The target is an oxidoreductase from Actinomycetes, with this sequence: MSVDPRRLRTCLGHFATGVTVVTCDAGGVPHGATVNAFTAVSLDPALVLVSLHRDSKAARHLGGRPFTVNVLHEAQHDLALHFAGRAPTPATPHWESSAPGLAPRLAGSLATLACSPWAEYDGGDHVLFLGRVEEFAHRADADPLVFHQGGFRALA

We start from this nanobody, numbered sequentially along its chain: QVQLVESGGGLVQPGGSLRLSCAASGFTLSDYLSSWVRQAPGEGFEWVSSIGTDGYTEDGDSAKGRFTTSRDDAKNTLYLQMSNLQPEDTGVYYCATLDDSHFQFRFGSWGQGTQVTVSS

Structure prediction before any mutation:
């Protein structure tokens, strides 16, 4: 028996999240996808997880490859929209290099977590991508972009 | 056919007001996060405001105190009421929906845009 996906999504929406862009290098070209299915997993080893729909381009690009989680701050709605897909005109995100062998990051992010691949697990219609955090950075001068009950929020 | 159509743009003097509309067809607008974005000539997109599925609105810095976003579910239409318009508000205004049904954010639809010009 399956549950009603819309009702489940509404229920899940009570759990407020940040918003991330997951970035990777696919054949020398940086790619990104805006997601909120991110969680910390472990401190030793340092592990994080992103959950991506199996049919997404992001899931195909991440398979066995490094990826970076870019946590967005309150003034980065434009970046969240850019990596959500098609826009009427192209925008140019500001890419920064990570250490060799790691995925690029987005300039100005509230936090970045550059990961080597750790494991992948079956998540039903999603794949759970665990990454070992190899590099990270953060800034203290901004609040996060929040997603709650189907909408963007700022901290009060 | 899924479609978003913006209207209500035009030429207005500084300090003036406009009400933009975004009519949706082929889908239910209130099932999605909806946003107004704008693009000034020669610039990238700037987020203006969003309204969530529950009706909560959030405004960008440029819109706070001057613009109000609303949605009329019976008309399947998104609105942007703009007041105290200034020349820097000039641009093409778009409405867009964002689908979060897969825990990934993907655009569902974009409109064609409506031109707003504020000049003295």
């Amino acid at each position: 028996m399956s549950v009603d996906p819309r009702r489940l999504r509404t229920c899940l929406g009570h759990f407020a999240t940040g918003v991330t862009v997951v970035t990777c290098d696919a054949g020398g070209v940086p790619h990104g996808a805006t997601v909120n299915a991110f969680t910390a997993v472990s401190l030793d080893p340092a592990l994080v997880l992103v959950s991506l729909h199996r049919d997404s381009k992001a899931a195909r690009h991440l398979g066995g490859r490094p990826f970076t989680v870019n946590v967005l701050h309150e003034a980065q709605h434009d970046l969240a929209l850019h990596f959500a897909g098609r826009a009427p005109t192209p925008a140019t995100p500001h890419w920064e290099s990570s250490a060799p062998g790691l995925a690029p990051r987005l300039a100005g992010s509230l936090a970045t977590l550059a990961c080597s691949p750790w494991a992948e697990y079956d998540g039903g219609d999603h794949v759970l991508f665990l990454g070992r955090v190899e590099e990270f950075a953060h800034r203290a001068d901004a609040d996060p972009l929040v997603f709650h009950q189907g909408g963007f929020r700022a901290l009060a | 056919q899924v479609q978003l159509v913006e209207s209500g743009g035009g030429l207005v003097q500084p300090g003036g007001s406009l009400r933009l509309s975004c009519a949706a067809s082929g889908f239910t607008l209130s099932d999605y996060l909806s946003s107004w974005v704008r693009q000034a000539p020669g610039e990238g997109f700037e987020w203006v405001s969003s309204i969530g599925t529950d009706g909560y609105t959030e405004d960008g810095d440029s819109a706070k105190g001057r613009f109000t976003t609303s949605r009329d579910d019976a008309k399947n239409t998104l609105y942007l009421q703009m007041s105290n318009l200034q020349p820097e508000d000039t641009g093409v205004y778009y409405c867009a929906t964002l689908d979060d049904s897969h825990f990934q954010f993907r655009f569902g639809s974009w409109g064609q845009g409506t031109q707003v010009t504020v000049s003295s």

Every structure and binding effect here is a model's prediction, and none is an experimental finding.

The first variant changes binder Leu33 to Gln, Leu98 to Arg and Phe103 to Arg, and according to the model, binding falls sharply. Beforehand, Leu33 in CDR1 and Leu98 in CDR3 both rest against target Phe152, while Phe103 meets target Leu12, Ala37 and His126. Afterward, the binder cannot be placed reliably. Polar and charged groups probably suit these largely hydrophobic contacts poorly, though we cannot single out one edit.

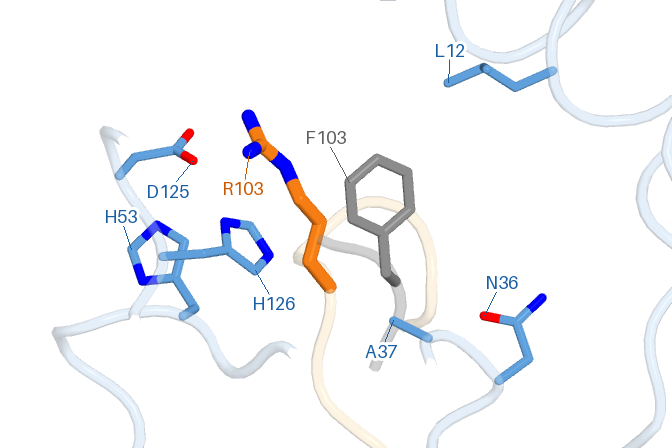
Phe103 to Arg is overlaid on the earlier pose, with the old side chain gray, the new one orange, and target residues including Leu12, Ala37 and His126 blue. Dashes in these pictures mark polar contacts in a single prediction; a bond that most other predictions lack is treated as absent in the text.

Phe105 to Ile, in CDR3, has a roughly neutral influence on predicted binding. Isoleucine keeps the backbone hydrogen bond with target Thr34 and trades packing against Val35 and Asn36 for Val19 and Phe152. An aromatic ring seems dispensable here. The starting design remains the current lead.

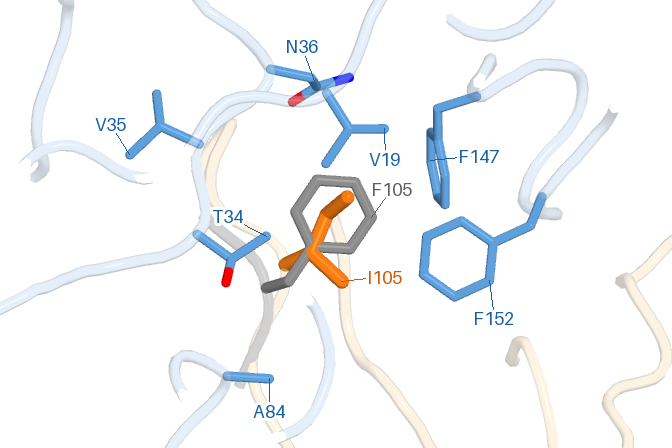
Phe105 to Ile is shown with target Val19, Thr34, Phe147 and Phe152.

Following Asp31 to Ser, Ser50 to Thr and Phe105 to Tyr, the complex shows impaired predicted binding. In CDR1, position 31 loses its salt bridge to target Arg6, while position 50 in CDR2 only grazes target Phe152 either way. Tyr105 adds a hydrogen bond to target Asn36, but binder Glu58 loses its contacts. The missing salt bridge may matter, although its effect is not isolated.

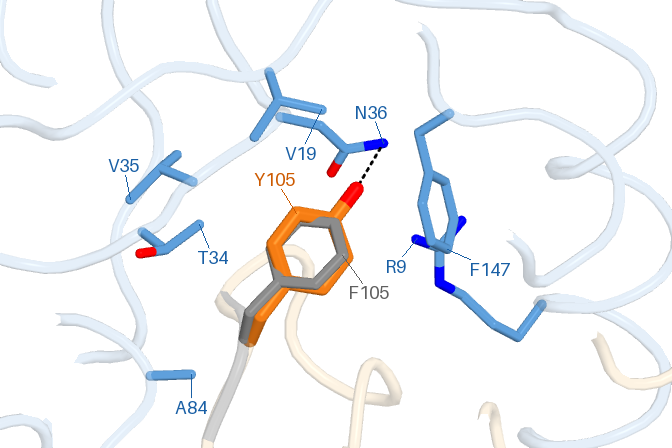
Phe105 to Tyr is shown with target Val19, Thr34, Asn36 and Phe147.

For Ser35 to Thr, in CDR1, the computed call on binding is favorable. Serine brushes target Leu81, threonine has no lasting target contact, and some contacts elsewhere disappear, so the contacts do not explain the gain. This variant becomes the current lead.

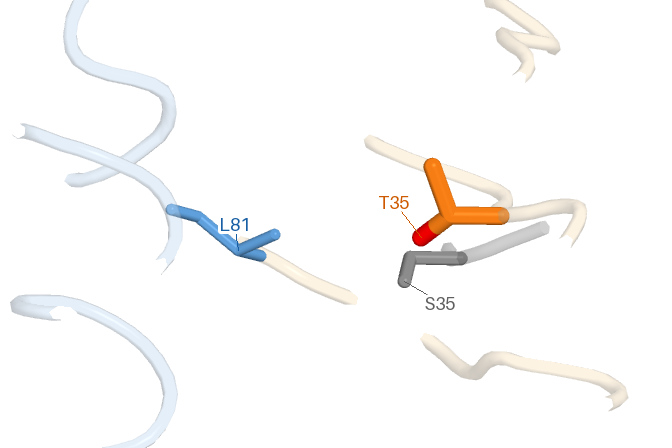
Ser35 to Thr is shown with target Leu81.

Next come Asp100 to Asn, Ser101 to Lys and Phe107 to Tyr, all in CDR3, and according to the model they increase binding. Asn100 stays against target Phe147 and gains a hydrogen bond to Asn36. Lys101 lies against target Arg9, as serine did. Tyr107 keeps its hold on target Leu81 and Ala84 and also reaches Gly85. The added bond and packing may help, but the credit belongs to the set, and all three edits join Thr35 in the current lead.

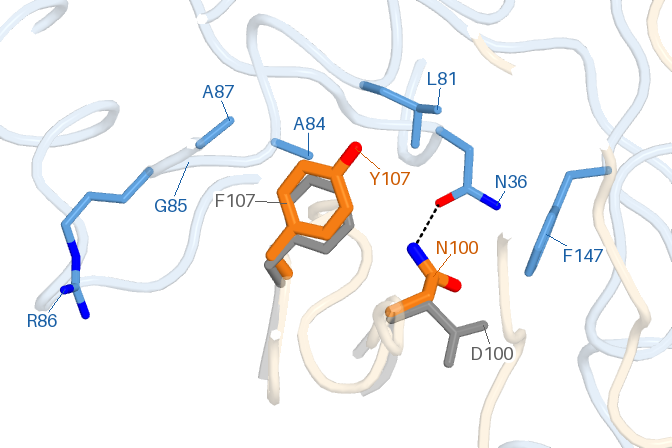
Phe107 to Tyr and Asp100 to Asn are shown with target Asn36, Leu81, Ala84, Gly85 and Phe147.

Gln104 to Glu, in the same loop, has little influence on modelled binding. Both side chains lie against target Val35, so a negative charge on a similar shape appears tolerated. We keep glutamine.

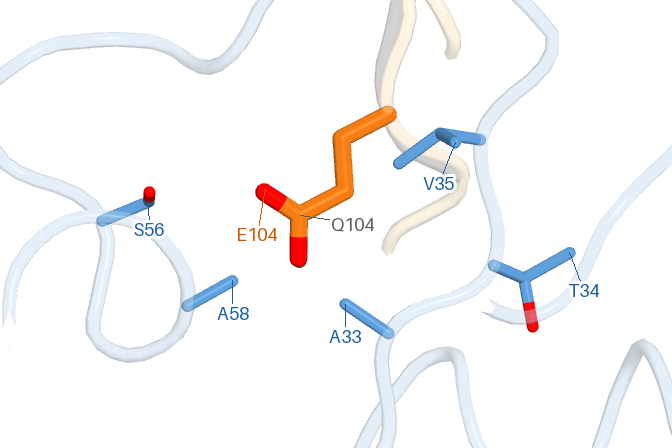
Gln104 to Glu is shown with target Ala33, Val35 and Ser56.

Following Phe105 to Ala, predicted binding is severely impaired. In the current lead, the ring nestles among target Val19, Thr34, Val35, Asn36, Phe147 and Phe152. Alanine merely skims target Thr34, Leu52 and Ser56. The backbone bond to Thr34 goes, as does binder Asn100's bond to Asn36. A methyl group is probably too small to anchor the loop.

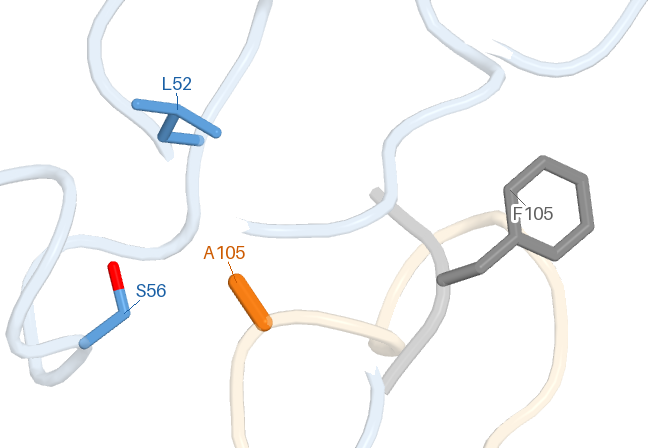
Phe105 to Ala is shown near target Leu52 and Ser56, with the old binder overlaid on the new pose.

For Arg106 to Lys, in CDR3, the predicted effect is about neutral. Arginine only brushes target Ser56 and Ala84, and lysine only Ala84, so this charge-preserving swap seems to have little to disturb. The current lead stands.

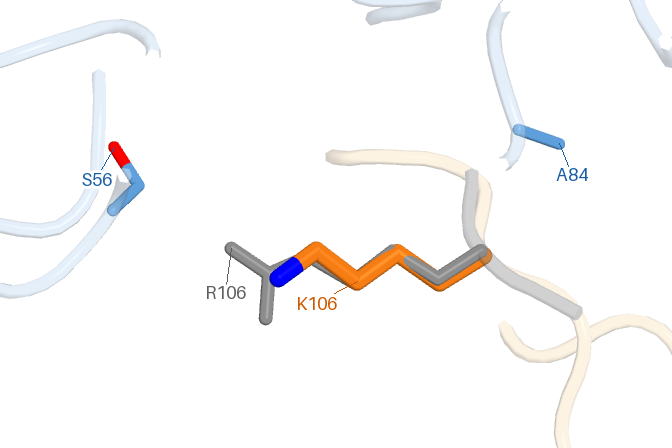
Arg106 to Lys is shown with target Ser56 and Ala84.

According to the model, Phe105 to Trp decreases binding. Tryptophan reaches the same target residues and keeps the backbone bond, but binder Leu98 loses its packing against target Phe152. The larger ring may crowd a site that phenylalanine or isoleucine fills adequately.

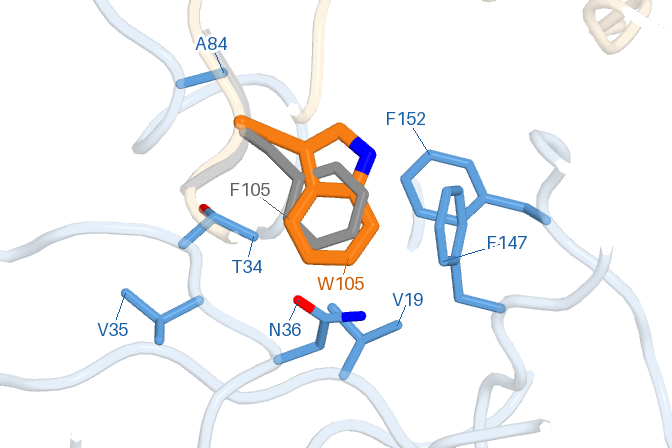
Phe105 to Trp is shown with target Val19, Thr34, Phe147 and Phe152.

Phe103 to Met, within CDR3, is predicted to disfavor binding. Methionine preserves the backbone hydrogen bond with target Asn36 and the packing against Ala37 and His126, but no longer packs against Leu12. A flexible chain seems a poorer fit than the broad, rigid ring.

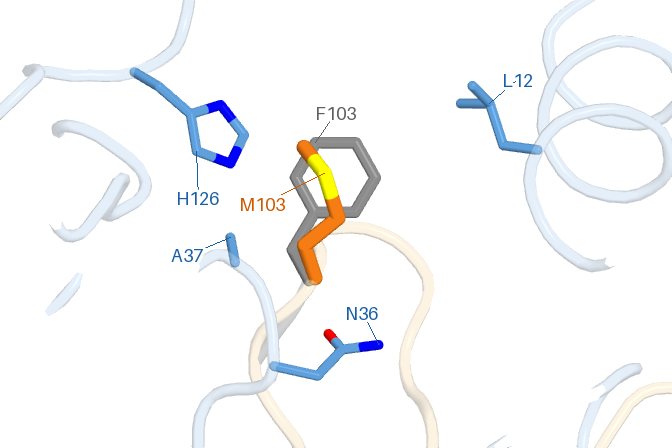
Phe103 to Met is shown with target Leu12, Asn36, Ala37 and His126.

Following Thr35 to Ser, which restores the binder's starting residue, the complex shows weaker predicted binding. Serine again brushes target Leu81, and binder Leu33 regains contact with target Gly151. The contacts still offer no explanation, but the comparisons in both directions agree, and threonine stays.

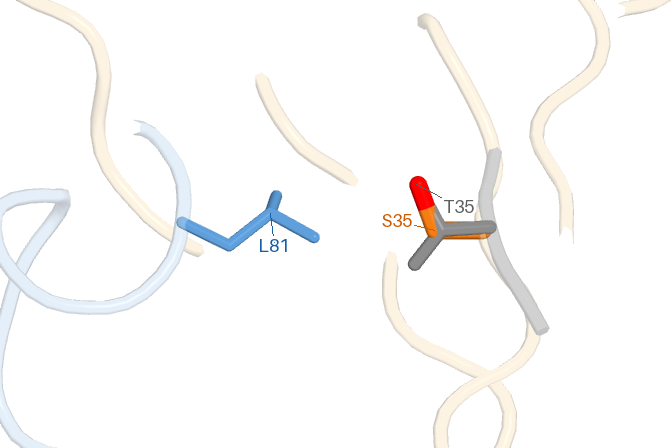
Thr35 to Ser is shown with target Leu81.

For Leu33 to Phe, in CDR1, the computed call is unfavorable. Leucine rests on target Phe152, and phenylalanine spreads onto Gly150 and Gly151 too, while binder Glu58 loses its hydrogen bond to target His77. The extra bulk may shift how the binder sits, so touching more need not mean fitting better.

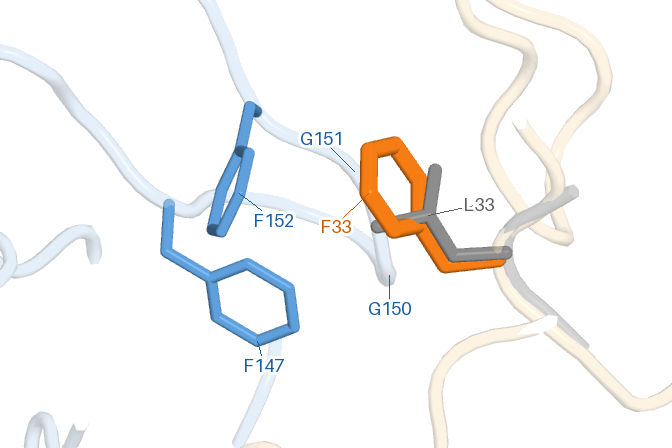
Leu33 to Phe is shown with target Phe147, Gly150, Gly151 and Phe152.

The next variant combines Asp54 to Ala, Phe105 to Tyr and Tyr107 to Arg, and according to the model it greatly decreases binding. In CDR2, alanine gives up the salt bridge to target Arg153. Tyr105 exchanges target Phe152 for Ala84. Arg107 keeps the backbone bond to target Ala84 but loses tyrosine's packing. Lost charge pairing and lost packing could both contribute.

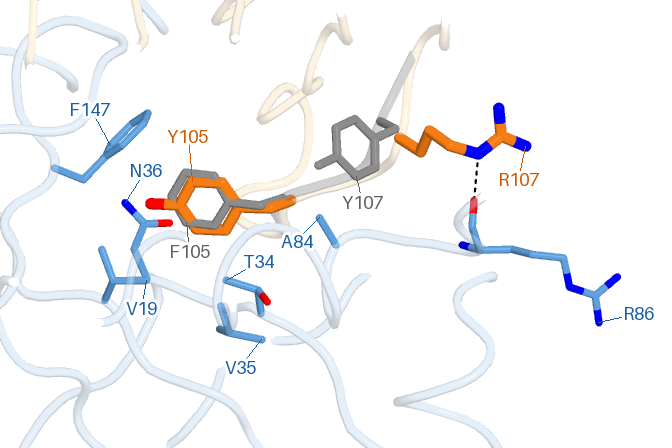
Phe105 to Tyr and Tyr107 to Arg are shown with target Thr34, Ala84, Arg86 and Phe147.

Together, Leu33 to Phe, Phe105 to Ala and Tyr107 to Leu strongly disfavor modelled binding. Position 33 moves from target Phe152 to Gly150, Ala105 makes only glancing contacts, and Leu107 retains just its backbone bond to target Ala84. The first two edits each do harm alone, so we cannot judge the leucine separately.

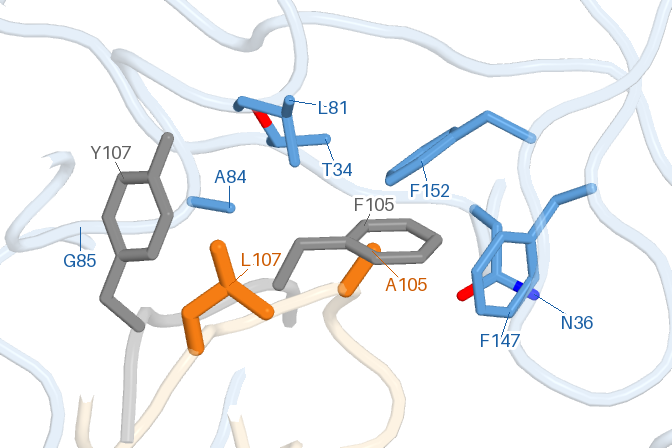
Phe105 to Ala and Tyr107 to Leu are shown with target Thr34, Leu81, Ala84 and Phe147.

Following Gly52 to His, in CDR2, the complex shows much weaker predicted binding. Glycine sits lightly beside target Gly150 and Gly151. Histidine presses against Gly150 and bonds to the backbone of target Gln149, but binder Thr53, Trp47 and Glu58 lose hydrogen bonds to target Gly150, Asp78 and His77, respectively. Its bulk probably keeps the backbones from approaching closely.

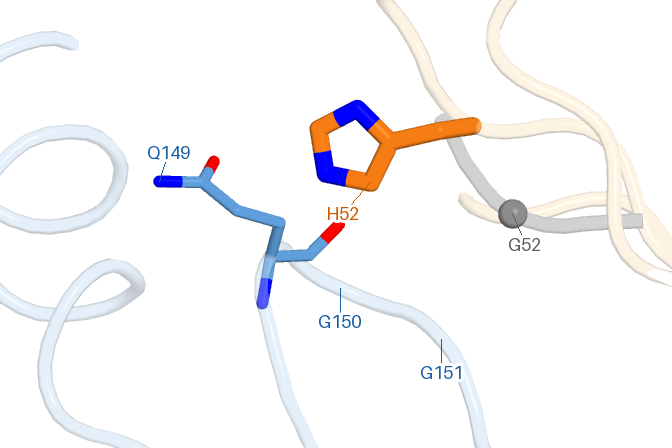
Gly52 to His is shown with target Gln149, Gly150 and Gly151.

For Gln104 to Arg, in CDR3, the prediction for binding is unfavorable. Arginine keeps the contact with target Val35 and adds Ala33, which does not explain the decline. Since glutamate is tolerated, the extra length or positive charge may be responsible.

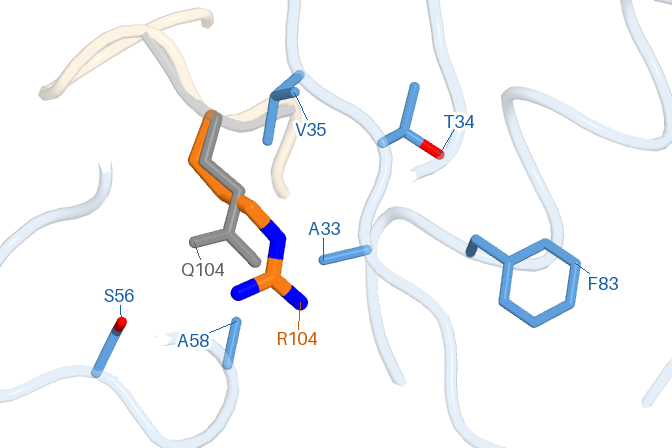
Gln104 to Arg is shown with target Ala33, Val35, Ser56 and Phe83.

The best design overall carries Ser35 to Thr, Asp100 to Asn, Ser101 to Lys and Phe107 to Tyr. Its interface is modelled with confidence, and it is predicted to bind far better than the start. Its sequence is: QVQLVESGGGLVQPGGSLRLSCAASGFTLSDYLSTWVRQAPGEGFEWVSSIGTDGYTEDGDSAKGRFTTSRDDAKNTLYLQMSNLQPEDTGVYYCATLDNKHFQFRYGSWGQGTQVTVSS

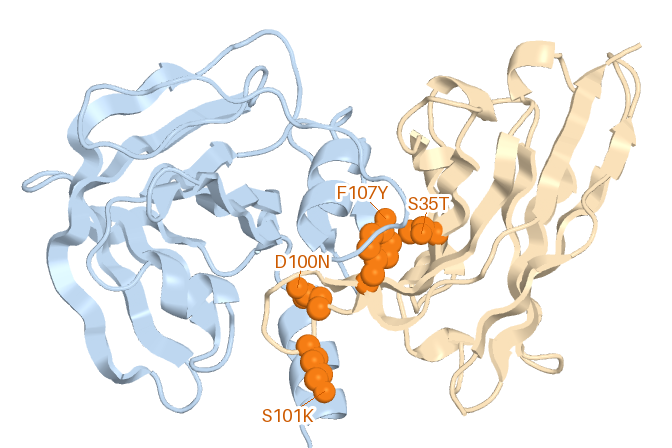
The whole final complex shows the target in pale blue, the binder in pale orange, and side chains that differ from the start as orange spheres.

So what does this target want? The predictions favor a CDR3 that pairs hydrophobic packing with backbone hydrogen bonds to target Thr34, Asn36 and Ala84. On the binder, that means phenylalanine at 103, phenylalanine or isoleucine at 105, and Tyr107 as a set with Asn100 and Lys101. They also favor threonine at 35, glycine at 52 and, from combined edits only, Leu98 and the aspartates at 31 and 54 that face target Arg6 and Arg153. Binder Leu33 covers target Phe152, while framework Phe45, Trp47 and Trp110 supply packing that no edit tests.

There is room for glutamate at 104 and lysine at 106. The predictions argue against alanine or tryptophan at 105, methionine at 103, arginine at 104, added bulk at 33 or 52, and turning several hydrophobic contacts polar or charged at once.